# Improving an antibody Fv against cyclic phosphodiesterase

Target, a cyclic phosphodiesterase from flowering plants (Mesangiospermae): MADQEDVYSVWALPPPEVSDRIKALTATLRSEFGGPQFDPHITVVGAIRLTRESATRYLRTASESLSPYAARVAAVARGFFYQCVYLLIEPTPEVLEAGAHCSKHFGYEAPTPYMPHLSLLYGDLTEEEKEKARKRVEELDAGLVGLAFKVSSIGLFKTDTEDKSLKSWEKIEICDLK

Starting antibody Fv, with heavy chain (H:) and light chain (L:) each numbered sequentially: VH: QVQLQQSGPGLVKPSGTLSLTCAVSGALINVFQPWSWVRQSPGRGLEWIGGIRGGETPYYSPSLKSRVTMSVDQPKNQFSLHLTSVTAADTAVYYCARSELNSEYWGQGTLVTVSS VL: DIQLTQSPSSLSVSVGDRVTITCRASQAVGLELAWYQQKPGKAPKLLLYAVDILVSGVPSRFSGSGSGTDFTLTISSLQPEDFATYYCQHYHKVHFFGGGTKVEIK

The two are predicted to dock like this:
Amino acid sequence: MADQEDVYSVWALPPPEVSDRIKALTATLRSEFGGPQFDPHITVVGAIRLTRESATRYLRTASESLSPYAARVAAVARGFFYQCVYLLIEPTPEVLEAGAHCSKHFGYEAPTPYMPHLSLLYGDLTEEEKEKARKRVEELDAGLVGLAFKVSSIGLFKTDTEDKSLKSWEKIEICDLK
Amino acid sequence: QVQLQQSGPGLVKPSGTLSLTCAVSGALINVFQPWSWVRQSPGRGLEWIGGIRGGETPYYSPSLKSRVTMSVDQPKNQFSLHLTSVTAADTAVYYCARSELNSEYWGQGTLVTVSS
Amino acid sequence: DIQLTQSPSSLSVSVGDRVTITCRASQAVGLELAWYQQKPGKAPKLLLYAVDILVSGVPSRFSGSGSGTDFTLTISSLQPEDFATYYCQHYHKVHFFGGGTKVEIK
Repeated sequence: MADQEDVYSVWALPPPEVSDRIKALTATLRSEFGGPQFDPHITVVGAIRLTRESATRYLRTASESLSPYAARVAAVARGFFYQCVYLLIEPTPEVLEAGAHCSKHFGYEAPTPYMPHLSLLYGDLTEEEKEKARKRVEELDAGLVGLAFKVSSIGLFKTDTEDKSLKSWEKIEICDLK
Repeated sequence: QVQLQQSGPGLVKPSGTLSLTCAVSGALINVFQPWSWVRQSPGRGLEWIGGIRGGETPYYSPSLKSRVTMSVDQPKNQFSLHLTSVTAADTAVYYCARSELNSEYWGQGTLVTVSS
Repeated sequence: DIQLTQSPSSLSVSVGDRVTITCRASQAVGLELAWYQQKPGKAPKLLLYAVDILVSGVPSRFSGSGSGTDFTLTISSLQPEDFATYYCQHYHKVHFFGGGTKVEIK
């Protein structure tokens, strides 16, 4: 029967050209600093346990009432512990409202304040190594800070919280925003 | 919002085992989730007991490592502390904590008294 | 083992004062240096990590600096809610706390 619950997340997705640009960057970072492979995204709903039927229904209803919106990279920053380097996304009203909208549709209690970001590197690095990686991002792509792009889709992903390799993470459905 | 709720006995007999559990609500525990236990005895400062960061192998305070274990129960969304062979010196308020991207969440604290 | 020595152990100050608390490590500790605030009966609260990175929601009057073995927490203009005990921490694989600095009303 289809009442099994799994762990899902909802991601706002950059357009393909931005996604490919960031993938090239993260591949270089992984070769130099290690860490698991993952696709570029901005989390709008964190890990939540739902049935696939409910999760896909919530994704579709959320996408039907959310319009495409602009996102802008504000900074390249270091994160606490395992979340080593990320792009801070400017927390404009539109970006914050998109996150709140998706969270409401999923019955998810987002962190307060919500800090929109796009992770570039995970790992068990020292603070010195994280700073080297942060500087390396700026060397590899000086144009990231200030980059603006349109979020035109959100995706539902199965994101197993026990898989350290992230290899079991699976795209379930992508919905275009109206 | 992420909340950490501690549970466990507040009274433990000497030579016994102190066992505490920290239940997480508002978020799921994942394998990358950093978490730790810290204690504070009356009139003393903070003492880190042990923790995990970026991996599965916990690190323990050198002074406690022979007596301490920590574990995660993914199905129950909780993590636990066990401290064996306790004495009166282990009487303290015990806290659990977990780290996020740019914040840290703490449990409410549990006073554990070691007394006969 | 790393020992963290805080100075002063306590101080009496007035609202509006600039407060400086130091933390000296027995050996170089890189950038893994954090500061915590603790009020009576409450869990500690992380203020800064990586020497100078402010935790989300912490007021900008708090700042950190230092390198090597010597580190400083500064409160630029003390507010009534800042009366508390402050701890430094080295957080590599094994963590160590300083002995604390109690900031009291004059």

Nothing here has been tested in the laboratory; the structures and every effect on binding are a model's predictions.

## 1. Asparagine in place of L:Glu32

What happens when asparagine takes the place of L:Glu32, in the first light-chain loop?

Result: The mutant is predicted to bind more tightly than the starting design, so the mutation is kept. L:Glu32 packs against the target's Thr126 and Glu127, and its side chain hydrogen-bonds to the backbone of Glu127. Asparagine keeps that hydrogen bond and the packing on Glu127. A likely reason for the gain is charge: the old side chain is negative and sits beside an acidic target residue, while asparagine is polar but neutral. Elsewhere, L:His92 now packs on Thr126 and H:Arg53 on Tyr82, though H:Arg53 also comes near the like-charged Lys164.

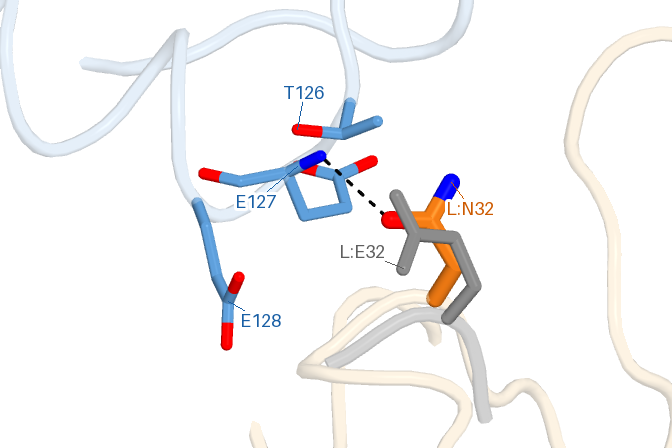
Asparagine in place of L:Glu32, with the old side chain in gray, the new one in orange and the target's Thr126, Glu127 and Glu128 in blue. Throughout, dashed lines are the polar contacts of just the one model drawn; the description keeps to bonds found in a majority of the models.

## 2. Tyrosine in place of H:Glu56

H:Glu56 lies in the second heavy-chain loop. How does a mutant with tyrosine there compare?

Result: The modelled interface improves, and tyrosine joins the best design so far. This is less obvious than it sounds, because H:Glu56 forms a salt bridge with the target's Lys164 and the mutation gives it up. Tyrosine still packs on Lys164, perhaps because its broad ring can cover the lysine's long chain. Other contacts shift too: H:Arg53 loses its salt bridge with Asp124, while H:Tyr59 gains a hydrogen bond to that same residue.

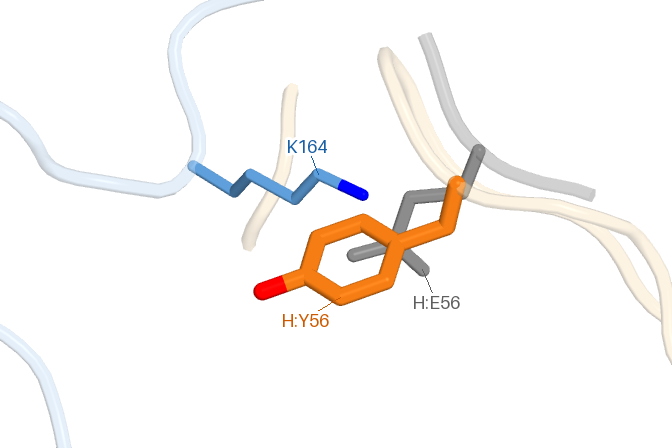
Tyrosine in place of H:Glu56, shown with the target's Lys164.

## 3. Leucine in place of H:Gly55, alanine in place of H:Ser99 and methionine in place of H:Leu101

Can three mutations, one in the second heavy-chain loop and two in the third, work together?

Result: This mutant ranks worse, and the best design so far stays as it was. Leucine at H:55 does gain packing on the target's Tyr82 and Lys164. Against that, H:Ser99 packs on Phe80 and Phe81, and alanine holds no steady contact with the target. Methionine at H:101 keeps its packing on Gln83, Tyr86, Met115 and His117 but loses the backbone pairing with Phe80. The weakened hold on Phe80 may explain the result, although the trial cannot say which mutation is responsible.

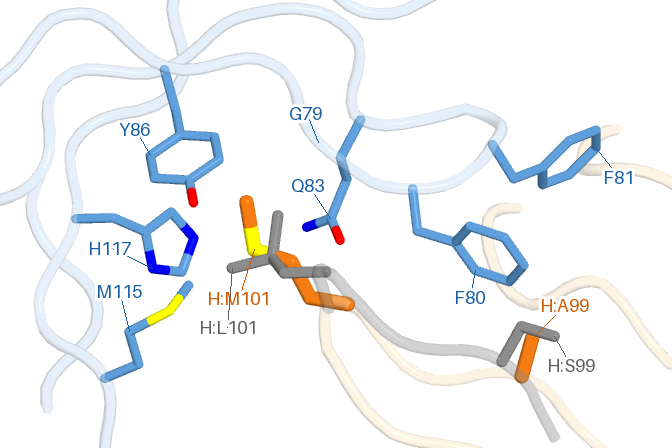
Methionine in place of H:Leu101 and alanine in place of H:Ser99, near the target's Phe80, Phe81, Gln83, Tyr86, Met115 and His117.

## 4. Phenylalanine in place of H:Gly54, isoleucine in place of H:Tyr56 and asparagine in place of L:Ser56

What if two residues in the second heavy-chain loop and one in the second light-chain loop all change?

Result: By the model, this mutant is much less likely to bind, and none of its mutations is kept. Phenylalanine at H:54 adds packing on the target's Thr161 and Glu162, where glycine only brushes them. Isoleucine at H:56, however, hardly meets Lys164, which the tyrosine packs against. L:Ser56 makes only a marginal contact with Pro113, and asparagine makes none that lasts. The smaller, non-aromatic side chain at H:56 is a plausible weakness, but the three mutations are not separated.

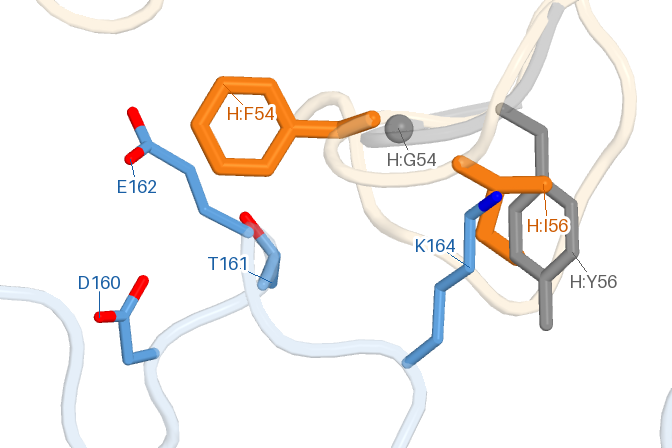
Phenylalanine in place of H:Gly54 and isoleucine in place of H:Tyr56, near the target's Asp160, Thr161, Glu162 and Lys164.

## 5. Arginine in place of L:Leu31

L:Leu31 sits in the first light-chain loop, near acidic target residues. Does arginine change the picture?

Result: Hardly; the mutant ranks about level with the best design so far, which is left unchanged. Both leucine and arginine pack on the target's Glu128. A positive charge might be expected to help here, yet the model shows no salt bridge. Meanwhile H:Leu101 loses its backbone pairing with Phe80 and its packing on His117, which may offset any benefit of the charge.

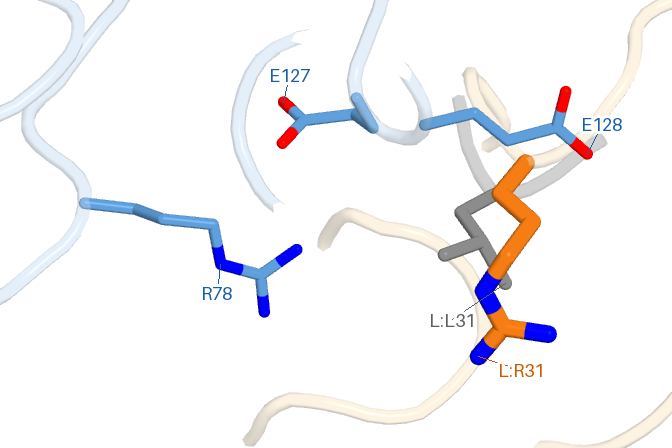
Arginine in place of L:Leu31, near the target's Arg78, Glu127 and Glu128.

## 6. Alanine in place of H:Gly26

H:Gly26 stands at the start of the first heavy-chain loop. What does one added methyl group do?

Result: The mutant ranks better, and alanine is carried forward. The residue itself makes only glancing contact with the target, before and after. The visible gains are next to it: H:Val2 forms backbone hydrogen bonds with Pro111 and packs on it, and H:Ala27 packs there as well. Alanine may favor a loop shape that brings these small nonpolar neighbors against the proline, though this is an inference.

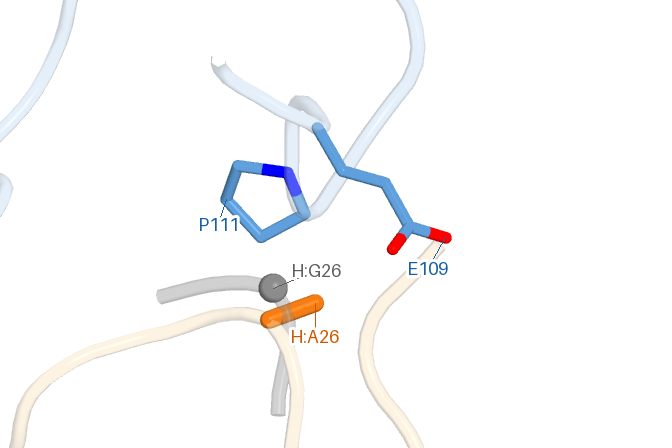
Alanine in place of H:Gly26, near the target's Glu109 and Pro111.

## 7. Histidine in place of H:Pro34

How does the first heavy-chain loop respond to histidine in place of H:Pro34?

Result: The predicted binding is about the same, so proline remains. Proline packs on the target's Phe81 and Tyr82, whereas histidine keeps only Phe81. Around it, H:Val31 gains backbone pairing with Thr161 and packing on Lys164, while H:Gln33 and H:Tyr59 lose hydrogen bonds to Gln83 and Asp124. These gains and losses may roughly cancel.

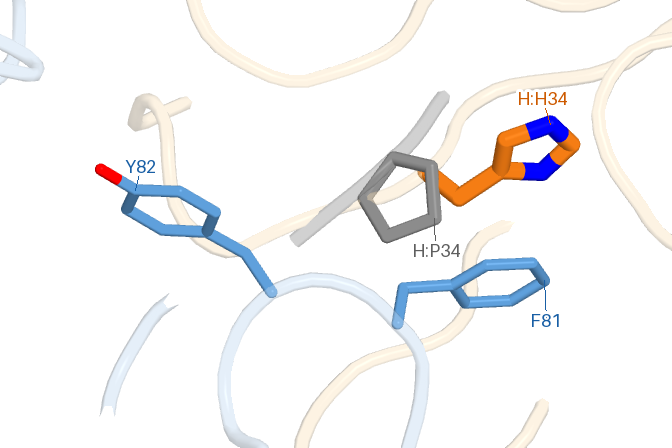
Histidine in place of H:Pro34, near the target's Phe81 and Tyr82.

## 8. Lysine in place of H:Arg53

Lysine keeps the positive charge of H:Arg53, in the second heavy-chain loop. Is charge enough?

Result: The modelled interface deteriorates sharply, and arginine stays. H:Arg53 packs on the target's Tyr82; lysine finds no steady contact at all. Since both side chains are positive, charge alone cannot account for the difference. Arginine's larger, flat end group probably suits an aromatic neighbor better. H:Leu28 and H:Gln33 also lose contacts, with Thr161 and Gln83.

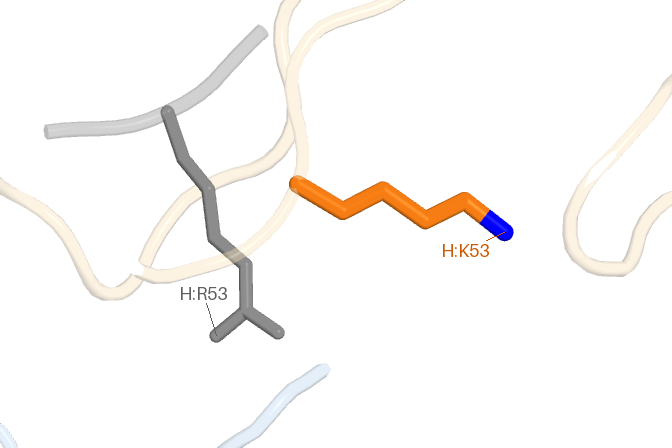
Lysine in place of H:Arg53, with the old binder laid onto the new pose and no target residue close enough to be drawn.

## 9. Leucine in place of H:Glu104

What follows when leucine replaces H:Glu104, late in the third heavy-chain loop?

Result: This mutant is predicted to bind more weakly, and glutamate is retained. H:Glu104 only grazes the target's Phe80, and leucine does not hold even that. On the light chain, L:Tyr91 loses packing on Phe81 and L:His92 loses packing on Asp124. Why a mutation at H:104 should matter to them is not clear from the contacts.

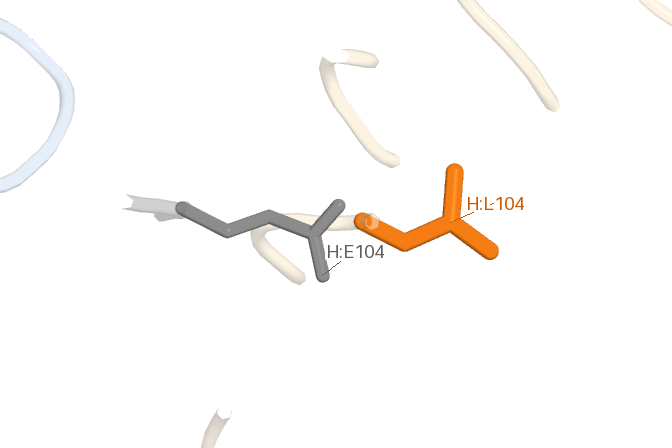
Leucine in place of H:Glu104, with the old binder laid onto the new pose and no target residue close enough to be drawn.

## 10. Threonine in place of H:Ser99

Threonine keeps the hydroxyl group of H:Ser99 and adds a methyl. How does the third heavy-chain loop take it?

Result: The mutant ranks worse, and serine stays in the best design so far. Serine packs on the target's Phe80 and Phe81, while threonine merely brushes Phe81. The extra bulk probably fits poorly here. H:Val31 does gain contacts with Thr161 and Lys164, but they do not rescue the prediction.

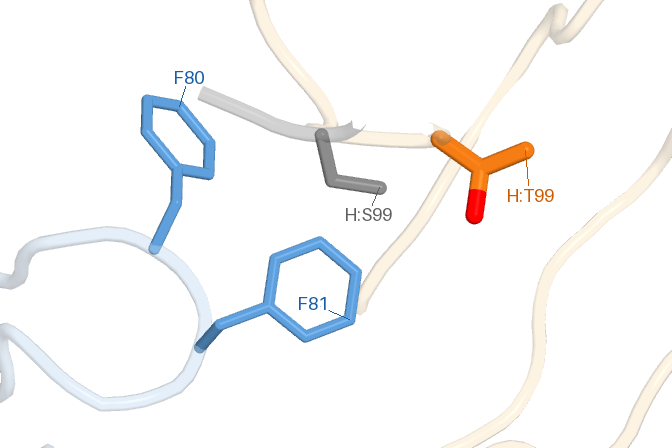
Threonine in place of H:Ser99, near the target's Phe80 and Phe81.

## 11. Histidine in place of H:Pro34, isoleucine in place of H:Gly54 and methionine in place of H:Leu101

What do these three mutations, one in each heavy-chain loop, do as a set?

Result: The modelled interface improves, and all three mutations are kept. Histidine packs on the target's Phe81 and Tyr82 and hydrogen-bonds to Tyr82. Isoleucine packs on Glu162, which glycine only brushes. Methionine preserves every contact of H:Leu101, including the backbone pairing with Phe80. Several hydrogen bonds elsewhere are lost, among them that of H:Gln33 to Gln83. Added side-chain contact may explain the gain, but credit belongs to the set: histidine alone makes little difference in Trial 7.

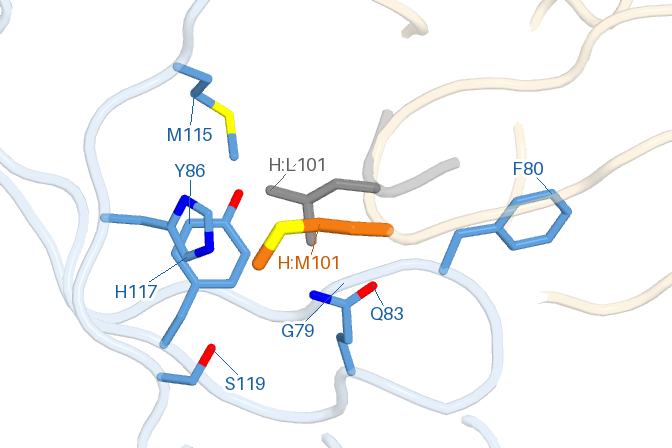
Methionine in place of H:Leu101, near the target's Phe80, Gln83, Tyr86, Met115, His117 and Ser119.

## 12. Serine in place of H:Ile29, asparagine in place of H:Phe32 and tyrosine in place of L:Asp52

Two residues in the first heavy-chain loop become small and polar, and one in the second light-chain loop becomes aromatic. What does the model make of it?

Result: It ranks the mutant far worse, and none of the mutations is carried forward. H:Phe32 packs on the target's Gln83, Tyr122, Leu166 and Trp169, whereas asparagine only skims Leu166. H:29 makes slight contact either way. Tyrosine at L:52 gains a hydrogen bond to Arg78, evidently not enough to compensate. Losing a large aromatic side chain from a largely nonpolar site is the likeliest cause, though the three mutations are tested only together.

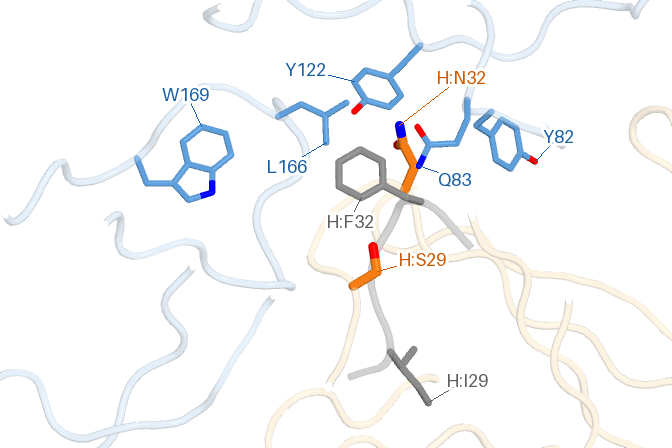
Asparagine in place of H:Phe32 and serine in place of H:Ile29, near the target's Tyr82, Gln83, Tyr122, Leu166 and Trp169.

## 13. Threonine in place of H:Val31

Does it matter whether H:31, in the first heavy-chain loop, is valine or the similarly sized threonine?

Result: Not noticeably; the two rank about equal, and valine stays. The backbone pairing with the target's Thr161 survives, which may be why so little changes. Threonine does lose valine's packing on Glu162 and Lys164, and H:Phe32 loses its packing on Leu166.

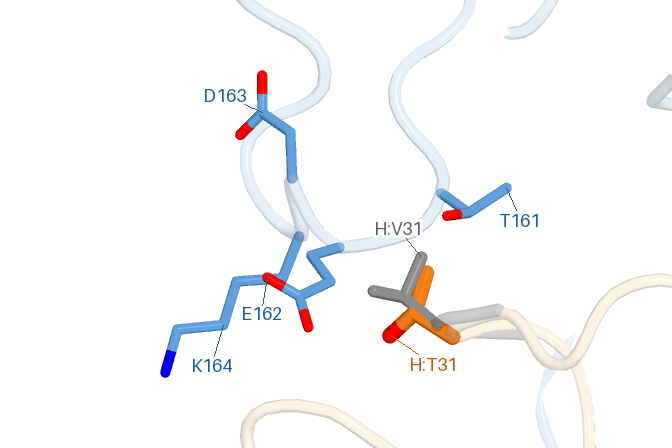
Threonine in place of H:Val31, near the target's Thr161, Glu162, Asp163 and Lys164.

## 14. Tryptophan in place of H:Ser99

The neighbors of H:Ser99 are aromatic. Does a large aromatic side chain belong there too?

Result: The mutant is less likely to bind, by the model, and serine is kept. Tryptophan packs on the same two target residues, Phe80 and Phe81, and the only recorded loss is H:Phe32's packing on Gln83. The contacts therefore explain little; excess bulk is a reasonable guess.

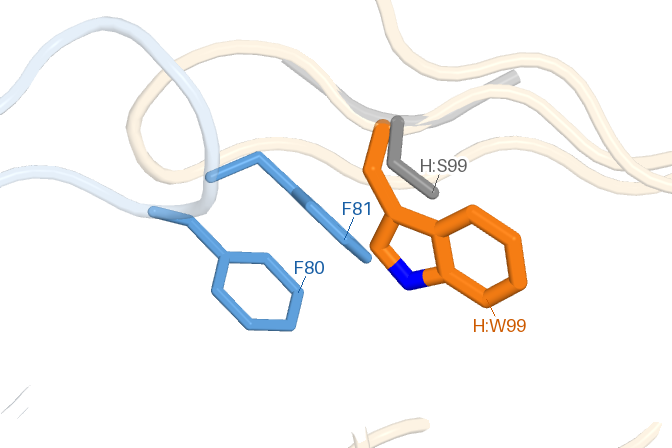
Tryptophan in place of H:Ser99, near the target's Phe80 and Phe81.

## The overall best design

The best design overall is the mutant from Trial 11. It combines asparagine at L:32 with tyrosine at H:56, alanine at H:26, histidine at H:34, isoleucine at H:54 and methionine at H:101, and it is predicted to bind far more tightly than the starting design.

Final antibody Fv: VH: QVQLQQSGPGLVKPSGTLSLTCAVSAALINVFQHWSWVRQSPGRGLEWIGGIRIGYTPYYSPSLKSRVTMSVDQPKNQFSLHLTSVTAADTAVYYCARSEMNSEYWGQGTLVTVSS VL: DIQLTQSPSSLSVSVGDRVTITCRASQAVGLNLAWYQQKPGKAPKLLLYAVDILVSGVPSRFSGSGSGTDFTLTISSLQPEDFATYYCQHYHKVHFFGGGTKVEIK

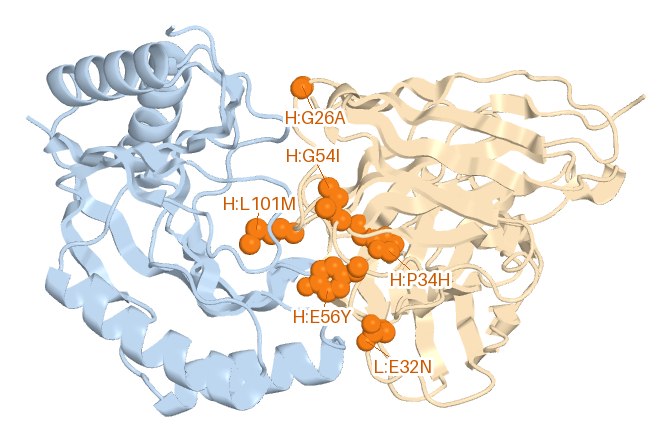
The whole final complex, with the target in pale blue, the binder in pale orange and the side chains that differ from the start as orange spheres.

## What this target wants from a binder

The predictions favor a heavy chain that grips the target's aromatic stretch, Phe80 to Tyr82. H:53 calls for arginine, since lysine keeps the charge but loses the contact. H:99 calls for a small serine: threonine and tryptophan both rank worse, and alanine appears only in an unsuccessful set. H:101 suits a long nonpolar side chain, leucine or methionine, that reaches Gln83, Tyr86, Met115 and His117.

H:32 appears to need a large aromatic side chain for Tyr122, Leu166 and Trp169, although its replacement is tested only alongside others. At H:56, tyrosine over Lys164 beats glutamate; isoleucine looks poor, again only within a set. Isoleucine at H:54 belongs to a successful set, and phenylalanine to an unsuccessful one, so neither is settled. Alanine at H:26 is favored over glycine, with Pro111 as the nearby gain.

On the light chain, L:32 does better neutral and polar than negative beside Glu127. L:31 tolerates leucine or arginine, and H:31 tolerates valine or threonine. H:34 accepts proline or histidine. Glutamate at H:104 is best left alone, even though its contacts do not show why.

Above all, the predictions advise against extra bulk at H:99, against trading arginine for lysine at H:53, and against assuming that a matching charge guarantees a gain.